Side-chain replacements in a minibinder against Csm2

The target is the CRISPR system Cms protein Csm2 from Methanobrevibacter.

Target sequence: MASYRNQNKDNGEMKKITDEIKNCNMLKDIGIKKFVDVDDGYAYVVAENSKNLKTNQLRKFFAAIRKIEQKNSWDEIESEFYLIKPRMAVSVGRKKMPKPFYKLIMTCMEKVDIGSEEEKMENLKVFIEFFESIVAYHKYLYGE

Starting minibinder sequence: SNYGGMTEAEKREKIQELSGQLVRFRVRRIDRYVDELKELNPSDEERARLAKQTKRDIRKATDYYVGQIEEVRAN

The predicted pose of the binder on its target:
Amino acid sequence: MASYRNQNKDNGEMKKITDEIKNCNMLKDIGIKKFVDVDDGYAYVVAENSKNLKTNQLRKFFAAIRKIEQKNSWDEIESEFYLIKPRMAVSVGRKKMPKPFYKLIMTCMEKVDIGSEEEKMENLKVFIEFFESIVAYHKYLYGE
Amino acid sequence: SNYGGMTEAEKREKIQELSGQLVRFRVRRIDRYVDELKELNPSDEERARLAKQTKRDIRKATDYYVGQIEEVRAN
Repeated sequence: MASYRNQNKDNGEMKKITDEIKNCNMLKDIGIKKFVDVDDGYAYVVAENSKNLKTNQLRKFFAAIRKIEQKNSWDEIESEFYLIKPRMAVSVGRKKMPKPFYKLIMTCMEKVDIGSEEEKMENLKVFIEFFESIVAYHKYLYGE
Repeated sequence: SNYGGMTEAEKREKIQELSGQLVRFRVRRIDRYVDELKELNPSDEERARLAKQTKRDIRKATDYYVGQIEEVRAN
């Protein structure tokens, strides 16, 4: 188990990724390789730095996010998308979700609701693929 | 390349298709790896070998699909 000092280093990697996403214009502008590449992509690094986040917790939120994808327009999506935020905040308050992971996801979600409807839908697909990739690499690293 | 003559909208659709295929391949490949671990209950050495093989397969698929996406963008 990592010490508090090792957890602070892990927070550094998460903060670096969060800051890079915060600095983009919108989420679709980051290339898919950057999110999904093994070893060096954001999803792999996030999974490596999220050992304490249980796989069932990840799958719970991914199921909610994937249900949103089944809708066909931003008007149908918007309220359910924004309800994810307080649900994740509850998980943080219950110590089931680490704060660095929560901050990363909130930052990603801010970069989805930007631009035209077409651009918002593109950003959403990138967000879903990013989240799915985190779940997959977490399973690869820790799920046997 | 097979991607010449596309509109910008068609390029976006093709890129989304290719990225979805990569993500699904990776999910399926990792699921197979985890199932292998459960079925075989391998030694630490064999587990390490299976993990390395899984990562190699994912890297190859990533390189392929990213290459295809880059071809779509270039045309």

All structures and outcomes described here come from computed predictions, and none from measurements of binding.

Trial 1. In the starting design, L37V/R47H/K55E was predicted to destabilize the complex severely, leaving no reliable binding pose. Binder L37 in helix 1 and R47 in helix 2 had made no consistent target contact. Binder K55, also in helix 2, had lain against target V38, D39 and Y140 and formed a salt bridge with D39. Placing glutamate beside that aspartate was a plausible cause, although it was not tested alone.

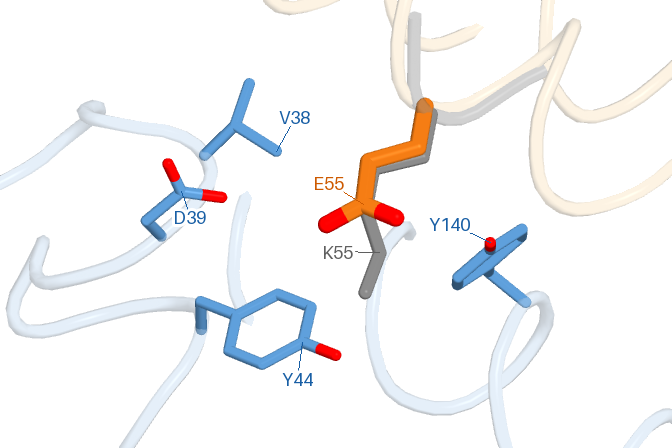
K55E near target V38, D39, Y44 and Y140, with the old side chain in gray, the new one in orange and target residues in blue. Here and below, any dashes link polar atoms that lie close in one sampled model; the text goes by what most predictions agree on, which may be fewer bonds.

Trial 2. With A51Y/R59K/T62D, all in helix 2, computed binding went down sharply. Binder Y51 kept the backbone hydrogen bond to target Y140 and added packing there. However, K59 lacked the arginine's salt bridge to target D39, and D62 put a negative charge near target D37, which threonine had only grazed. Binder R26 also lost its hydrogen bond to target S133. Repulsion at this acidic loop may have contributed, and the starting design remained the current lead.

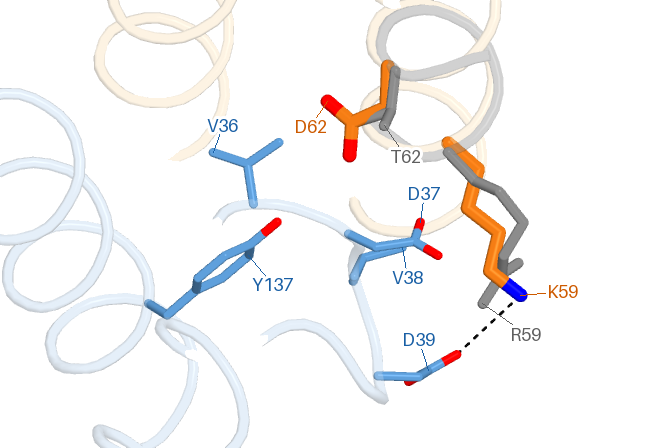
R59K and T62D near target V36, D37, V38, D39 and Y137.

Trial 3. K55F/I69L made the design far less likely to bind, by the model, and no dependable pose emerged. Binder I69 in helix 2 had only brushed target I32, so the loss at position 55 seemed the likelier cause. Phenylalanine offers a nonpolar surface, but it is rigid and cannot form the lysine's salt bridge with target D39.

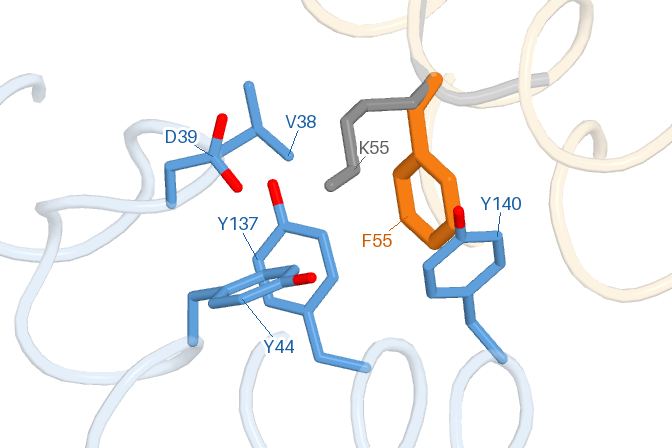
K55F, laid onto the earlier design's pose, near target V38, D39, Y44, Y137 and Y140.

Trial 4. V34A/R59Y was predicted to destabilize the complex greatly. In helix 1, the smaller A34 gave up most of the valine's contact with target K139. Binder Y59 still rested on target V38 but exchanged the salt bridge to D39 for a hydrogen bond. These modest changes did not readily explain so large a drop.

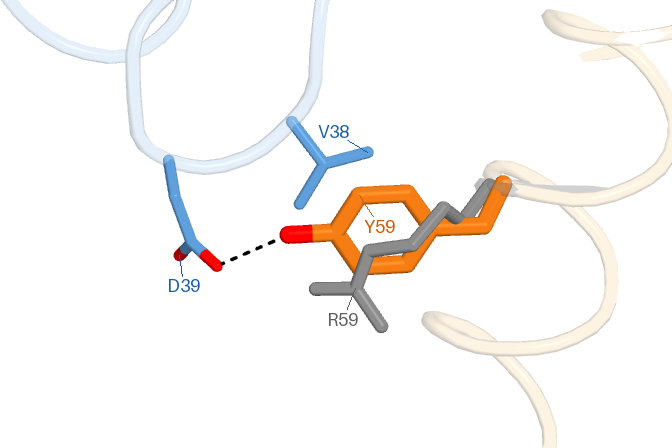
R59Y near target V38 and D39.

Trial 5. Computed binding went up with Q16M/S19Q/T62I. In helix 1, binder M16 lay against target E122 as well as K125, while Q19 traded the serine's hydrogen bond to target E129 for packing on I32. Binder I62 settled against target D37, and A51 and I58 gained contact with target Y140 and V38, respectively. Broader packing probably helped, since even charged side chains have carbon stems that nonpolar groups can cover. No replacement could be credited separately, and all three were carried forward as the current lead.

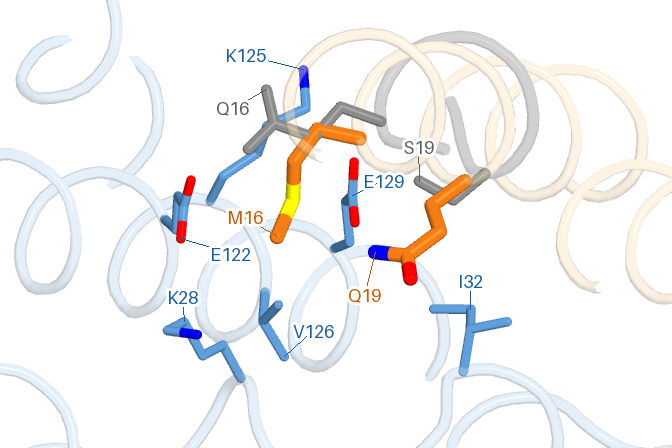
Q16M and S19Q near target K28, I32, E122, K125, V126 and E129.

Trial 6. V23T/I30M/I62S left the design much less likely to bind, by the model, with no trustworthy pose. In the current lead, binder V23 in helix 1 lay against target E129 and E132, I30 in the same helix nestled among target A136, Y137, K139 and Y140, and I62 covered target D37. Making two of these side chains polar and the other more flexible may have undone the fit at several places at once.

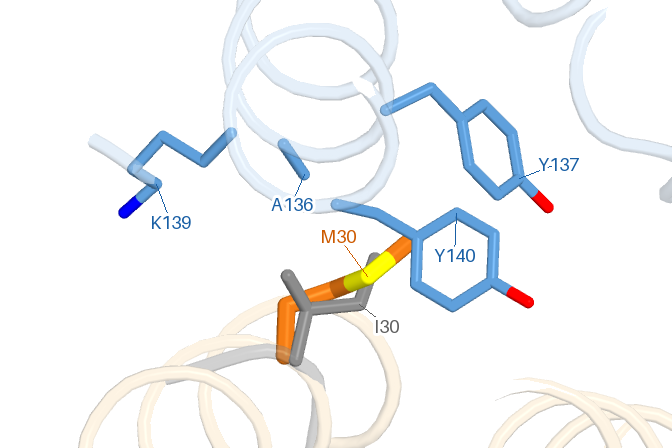
I30M, laid onto the earlier design's pose, near target A136, Y137, K139 and Y140.

Trial 7. M16D/I62H brought a large fall in computed binding. Binder D16 still touched target K125 but lost the methionine's contact with E122, a residue that aspartate would tend to repel. H62 reached target V36 as well as D37, yet binder R26 lost a hydrogen bond to target Y137 and V66 lost contact with target K33. Both sites may prefer nonpolar side chains, though their effects were not separated.

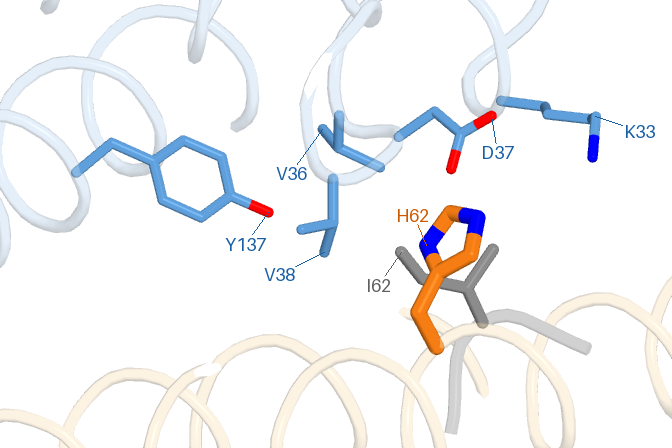
I62H near target K33, V36, D37, V38 and Y137.

Trial 8. D31E/K38R/A51N was predicted to destabilize the complex. In helix 1, the longer E31 lost the aspartate's salt bridge to target K139 despite having the same charge, and R38 lost the lysine's marginal contact with target E144. Binder N51 hydrogen-bonded to target Y140, but neither it nor T54 packed against that tyrosine any longer. A looser hold on target K139 and Y140 was a reasonable explanation.

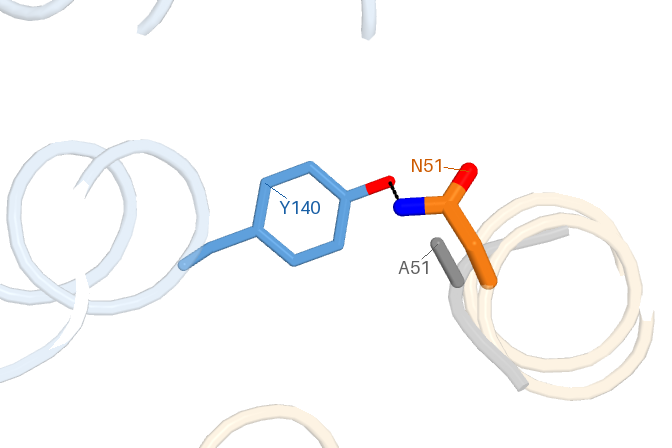
A51N near target Y140.

Trial 9. For K38T/K55R/I62R, computed binding dropped steeply and the model could not place the binder reliably. Binder K38 had scarcely reached the target, whereas K55 had contacted target V38, D39 and Y140, and I62 had rested on target D37. Adding positive charge to face the acidic loop was therefore not enough. The bulky, polar tips of the arginines may have fitted poorly at either site.

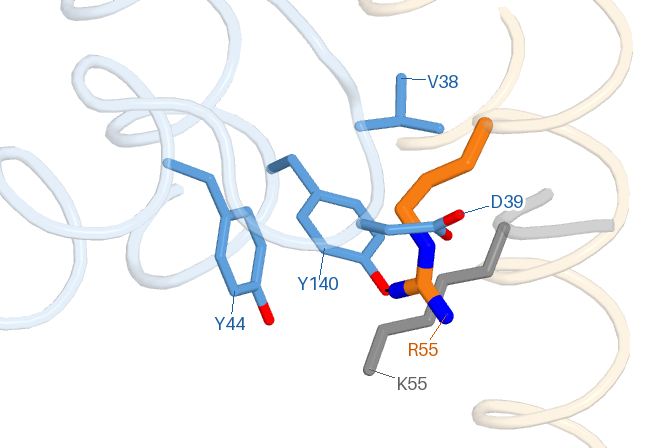
K55R near target V38, D39, Y44 and Y140.

Trial 10. R26I/A51K was predicted to stabilize the complex. In helix 1, binder I26 gave up the arginine's hydrogen bonds to target S133 and Y137 but kept its packing on V36 and Y137. K51 preserved both the backbone hydrogen bond and the packing with target Y140. Binder L22 gained contact with target I32 and V36, and I62 with V36. A compact nonpolar residue at position 26 may have let this hydrophobic patch close more snugly, but the replacements were not tested apart. Both joined the current lead.

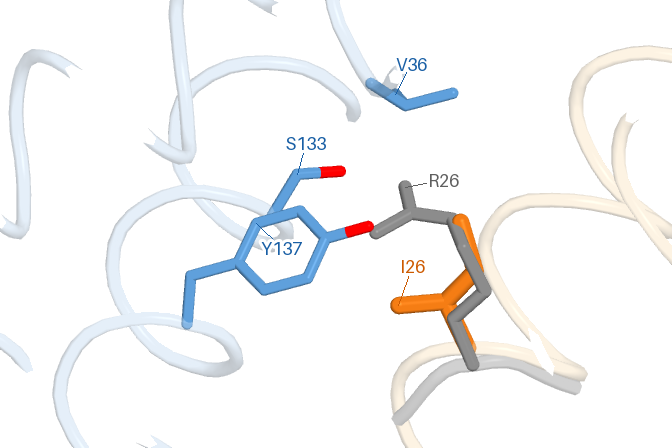
R26I near target V36, S133 and Y137.

Trial 11. R12M/Q19V/R59V left computed binding essentially unchanged. In helix 1, binder M12 packed against target E122 in place of the arginine's salt bridge, and V19 touched target E129 as well as I32. V59 kept contact with target V38 without the salt bridge to D39. Either those charge pairs mattered little or the new packing offset their loss. The current lead was kept.

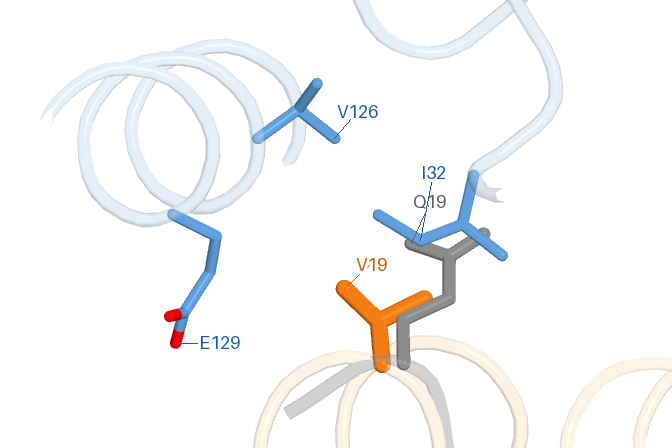
Q19V near target I32, V126 and E129.

Trial 12. With G20S/I58L/I62F, the design was about as likely to bind as the current lead, by the model. Binder S20 in helix 1 formed hydrogen bonds to target K125 and E129, which glycine had hardly touched. L58 stayed on target V38, and F62 added target K33 to the isoleucine's contacts with V36 and D37. Binder L22 and K55 lost packing on target I32 and V38, respectively, perhaps cancelling the gains. None of the replacements was retained.

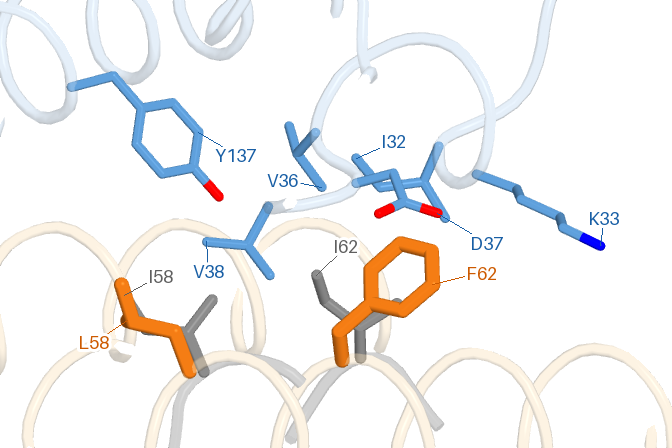
I62F and I58L near target I32, K33, V36, D37, V38 and Y137.

Trial 13. Computed binding held steady with Q19R/V27S/R59K, so the current lead stood. Binder R19 stayed on target I32 and added a hydrogen bond to the backbone of target I30. In helix 1, S27 touched target E132 as valine had. K59 again lacked the salt bridge to target D39. Its tolerance here suggested that the drop in trial 2 owed more to A51Y or T62D, although the surrounding sequence differed.

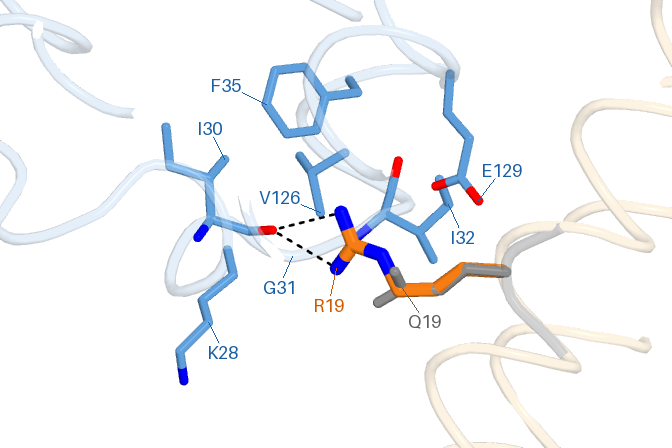
Q19R near target K28, I30, G31, I32, F35, V126 and E129.

Trial 14. R12H/M16I/I69M was predicted neither to stabilize nor to destabilize the complex appreciably. Binder H12 replaced the salt bridge to target E122 with a hydrogen bond and packing. I16 kept the methionine's packing on target E122 and K125 but no longer reached V126, while M69 came to rest on target I32. Position 16 thus appeared to accept another nonpolar side chain, though nothing was carried forward.

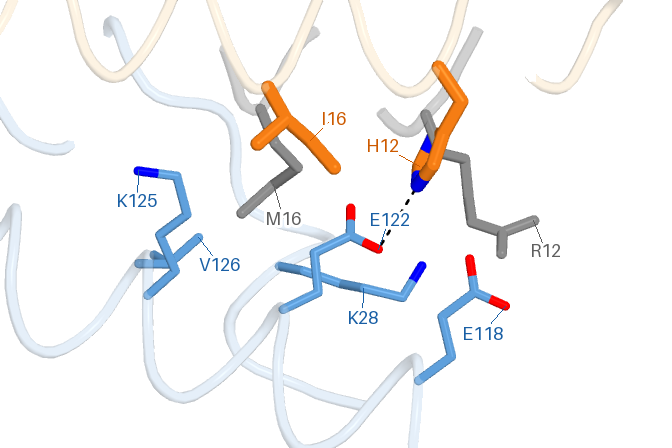
M16I and R12H near target K28, E118, E122, K125 and V126.

Trial 15. V34H/K38R made no real difference to computed binding and was not adopted. Where valine had only skimmed the target, binder H34 lay against target K139 and G143 and hydrogen-bonded to the K139 backbone. Position 38 made no lasting contact as either lysine or arginine. This pointed to D31E or A51N as the likelier cause of the decline in trial 8.

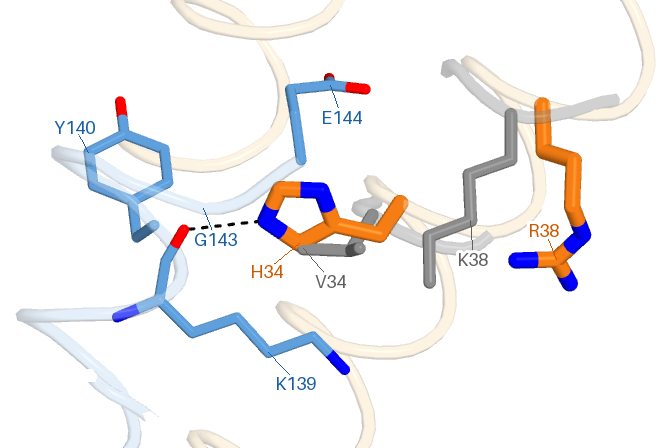
V34H and K38R near target K139, Y140, G143 and E144.

Trial 16. R12E/D63N left the design roughly as likely to bind as before, by the model. Binder E12 turned the salt bridge with target E122 into a meeting of like charges, and N63 in helix 2 only grazed target K33, as aspartate had. Tolerance of even a charge reversal suggested that position 12 contributed little. The current lead was unchanged.

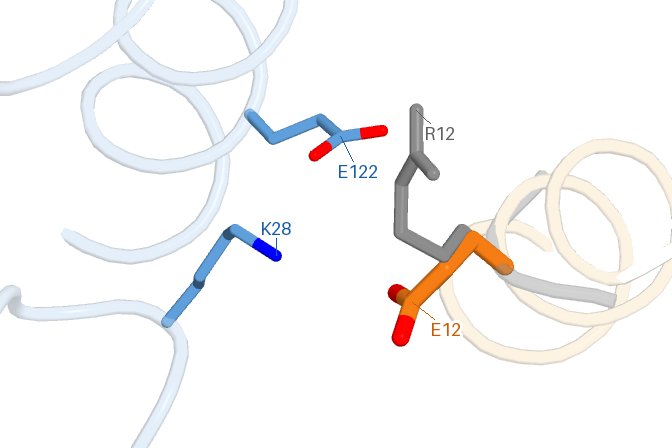
R12E near target K28 and E122.

The best design overall came from trial 10 and carried Q16M/S19Q/R26I/A51K/T62I. It was far more likely to bind than the starting design, by the model, and its interface was predicted with confidence.

Final minibinder sequence: SNYGGMTEAEKREKIMELQGQLVRFIVRRIDRYVDELKELNPSDEERARLKKQTKRDIRKAIDYYVGQIEEVRAN

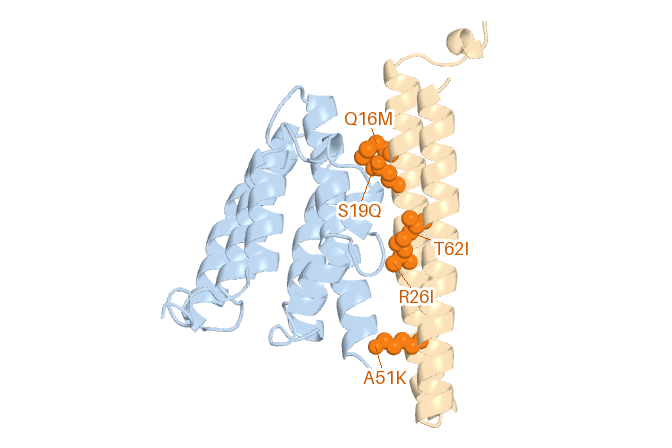
The whole final complex, with the target in pale blue, the binder in pale orange and side chains that differ from the start as orange spheres.

For this target, the predictions favored a largely nonpolar face on binder helix 1. It placed methionine or isoleucine at position 16 against target E122 and K125, L22 and I26 over the patch formed by target I32, V36 and Y137, V23 against target E129 and E132, and I30 among target A136, Y137, K139 and Y140. Binder Y33, K51 and T54 also surrounded target Y140, and D31 paired with target K139.

Along helix 2, the predictions favored lysine at position 55 beside target V38 and D39, isoleucine or leucine at 58 against V38, and isoleucine or phenylalanine at 62 over V36 and D37. Binder positions 12, 19 and 59 accepted varied side chains in the later designs, and extra hydrogen bonds did not reliably raise computed binding.

The predictions argued against replacing binder K55, even with arginine, and against putting aspartate, serine, histidine or arginine at 62 or aspartate at 16. Disturbing the binder's contacts with target K139 and Y140 also looked risky. Because every trial combined replacements, these preferences remain inferences about the individual positions.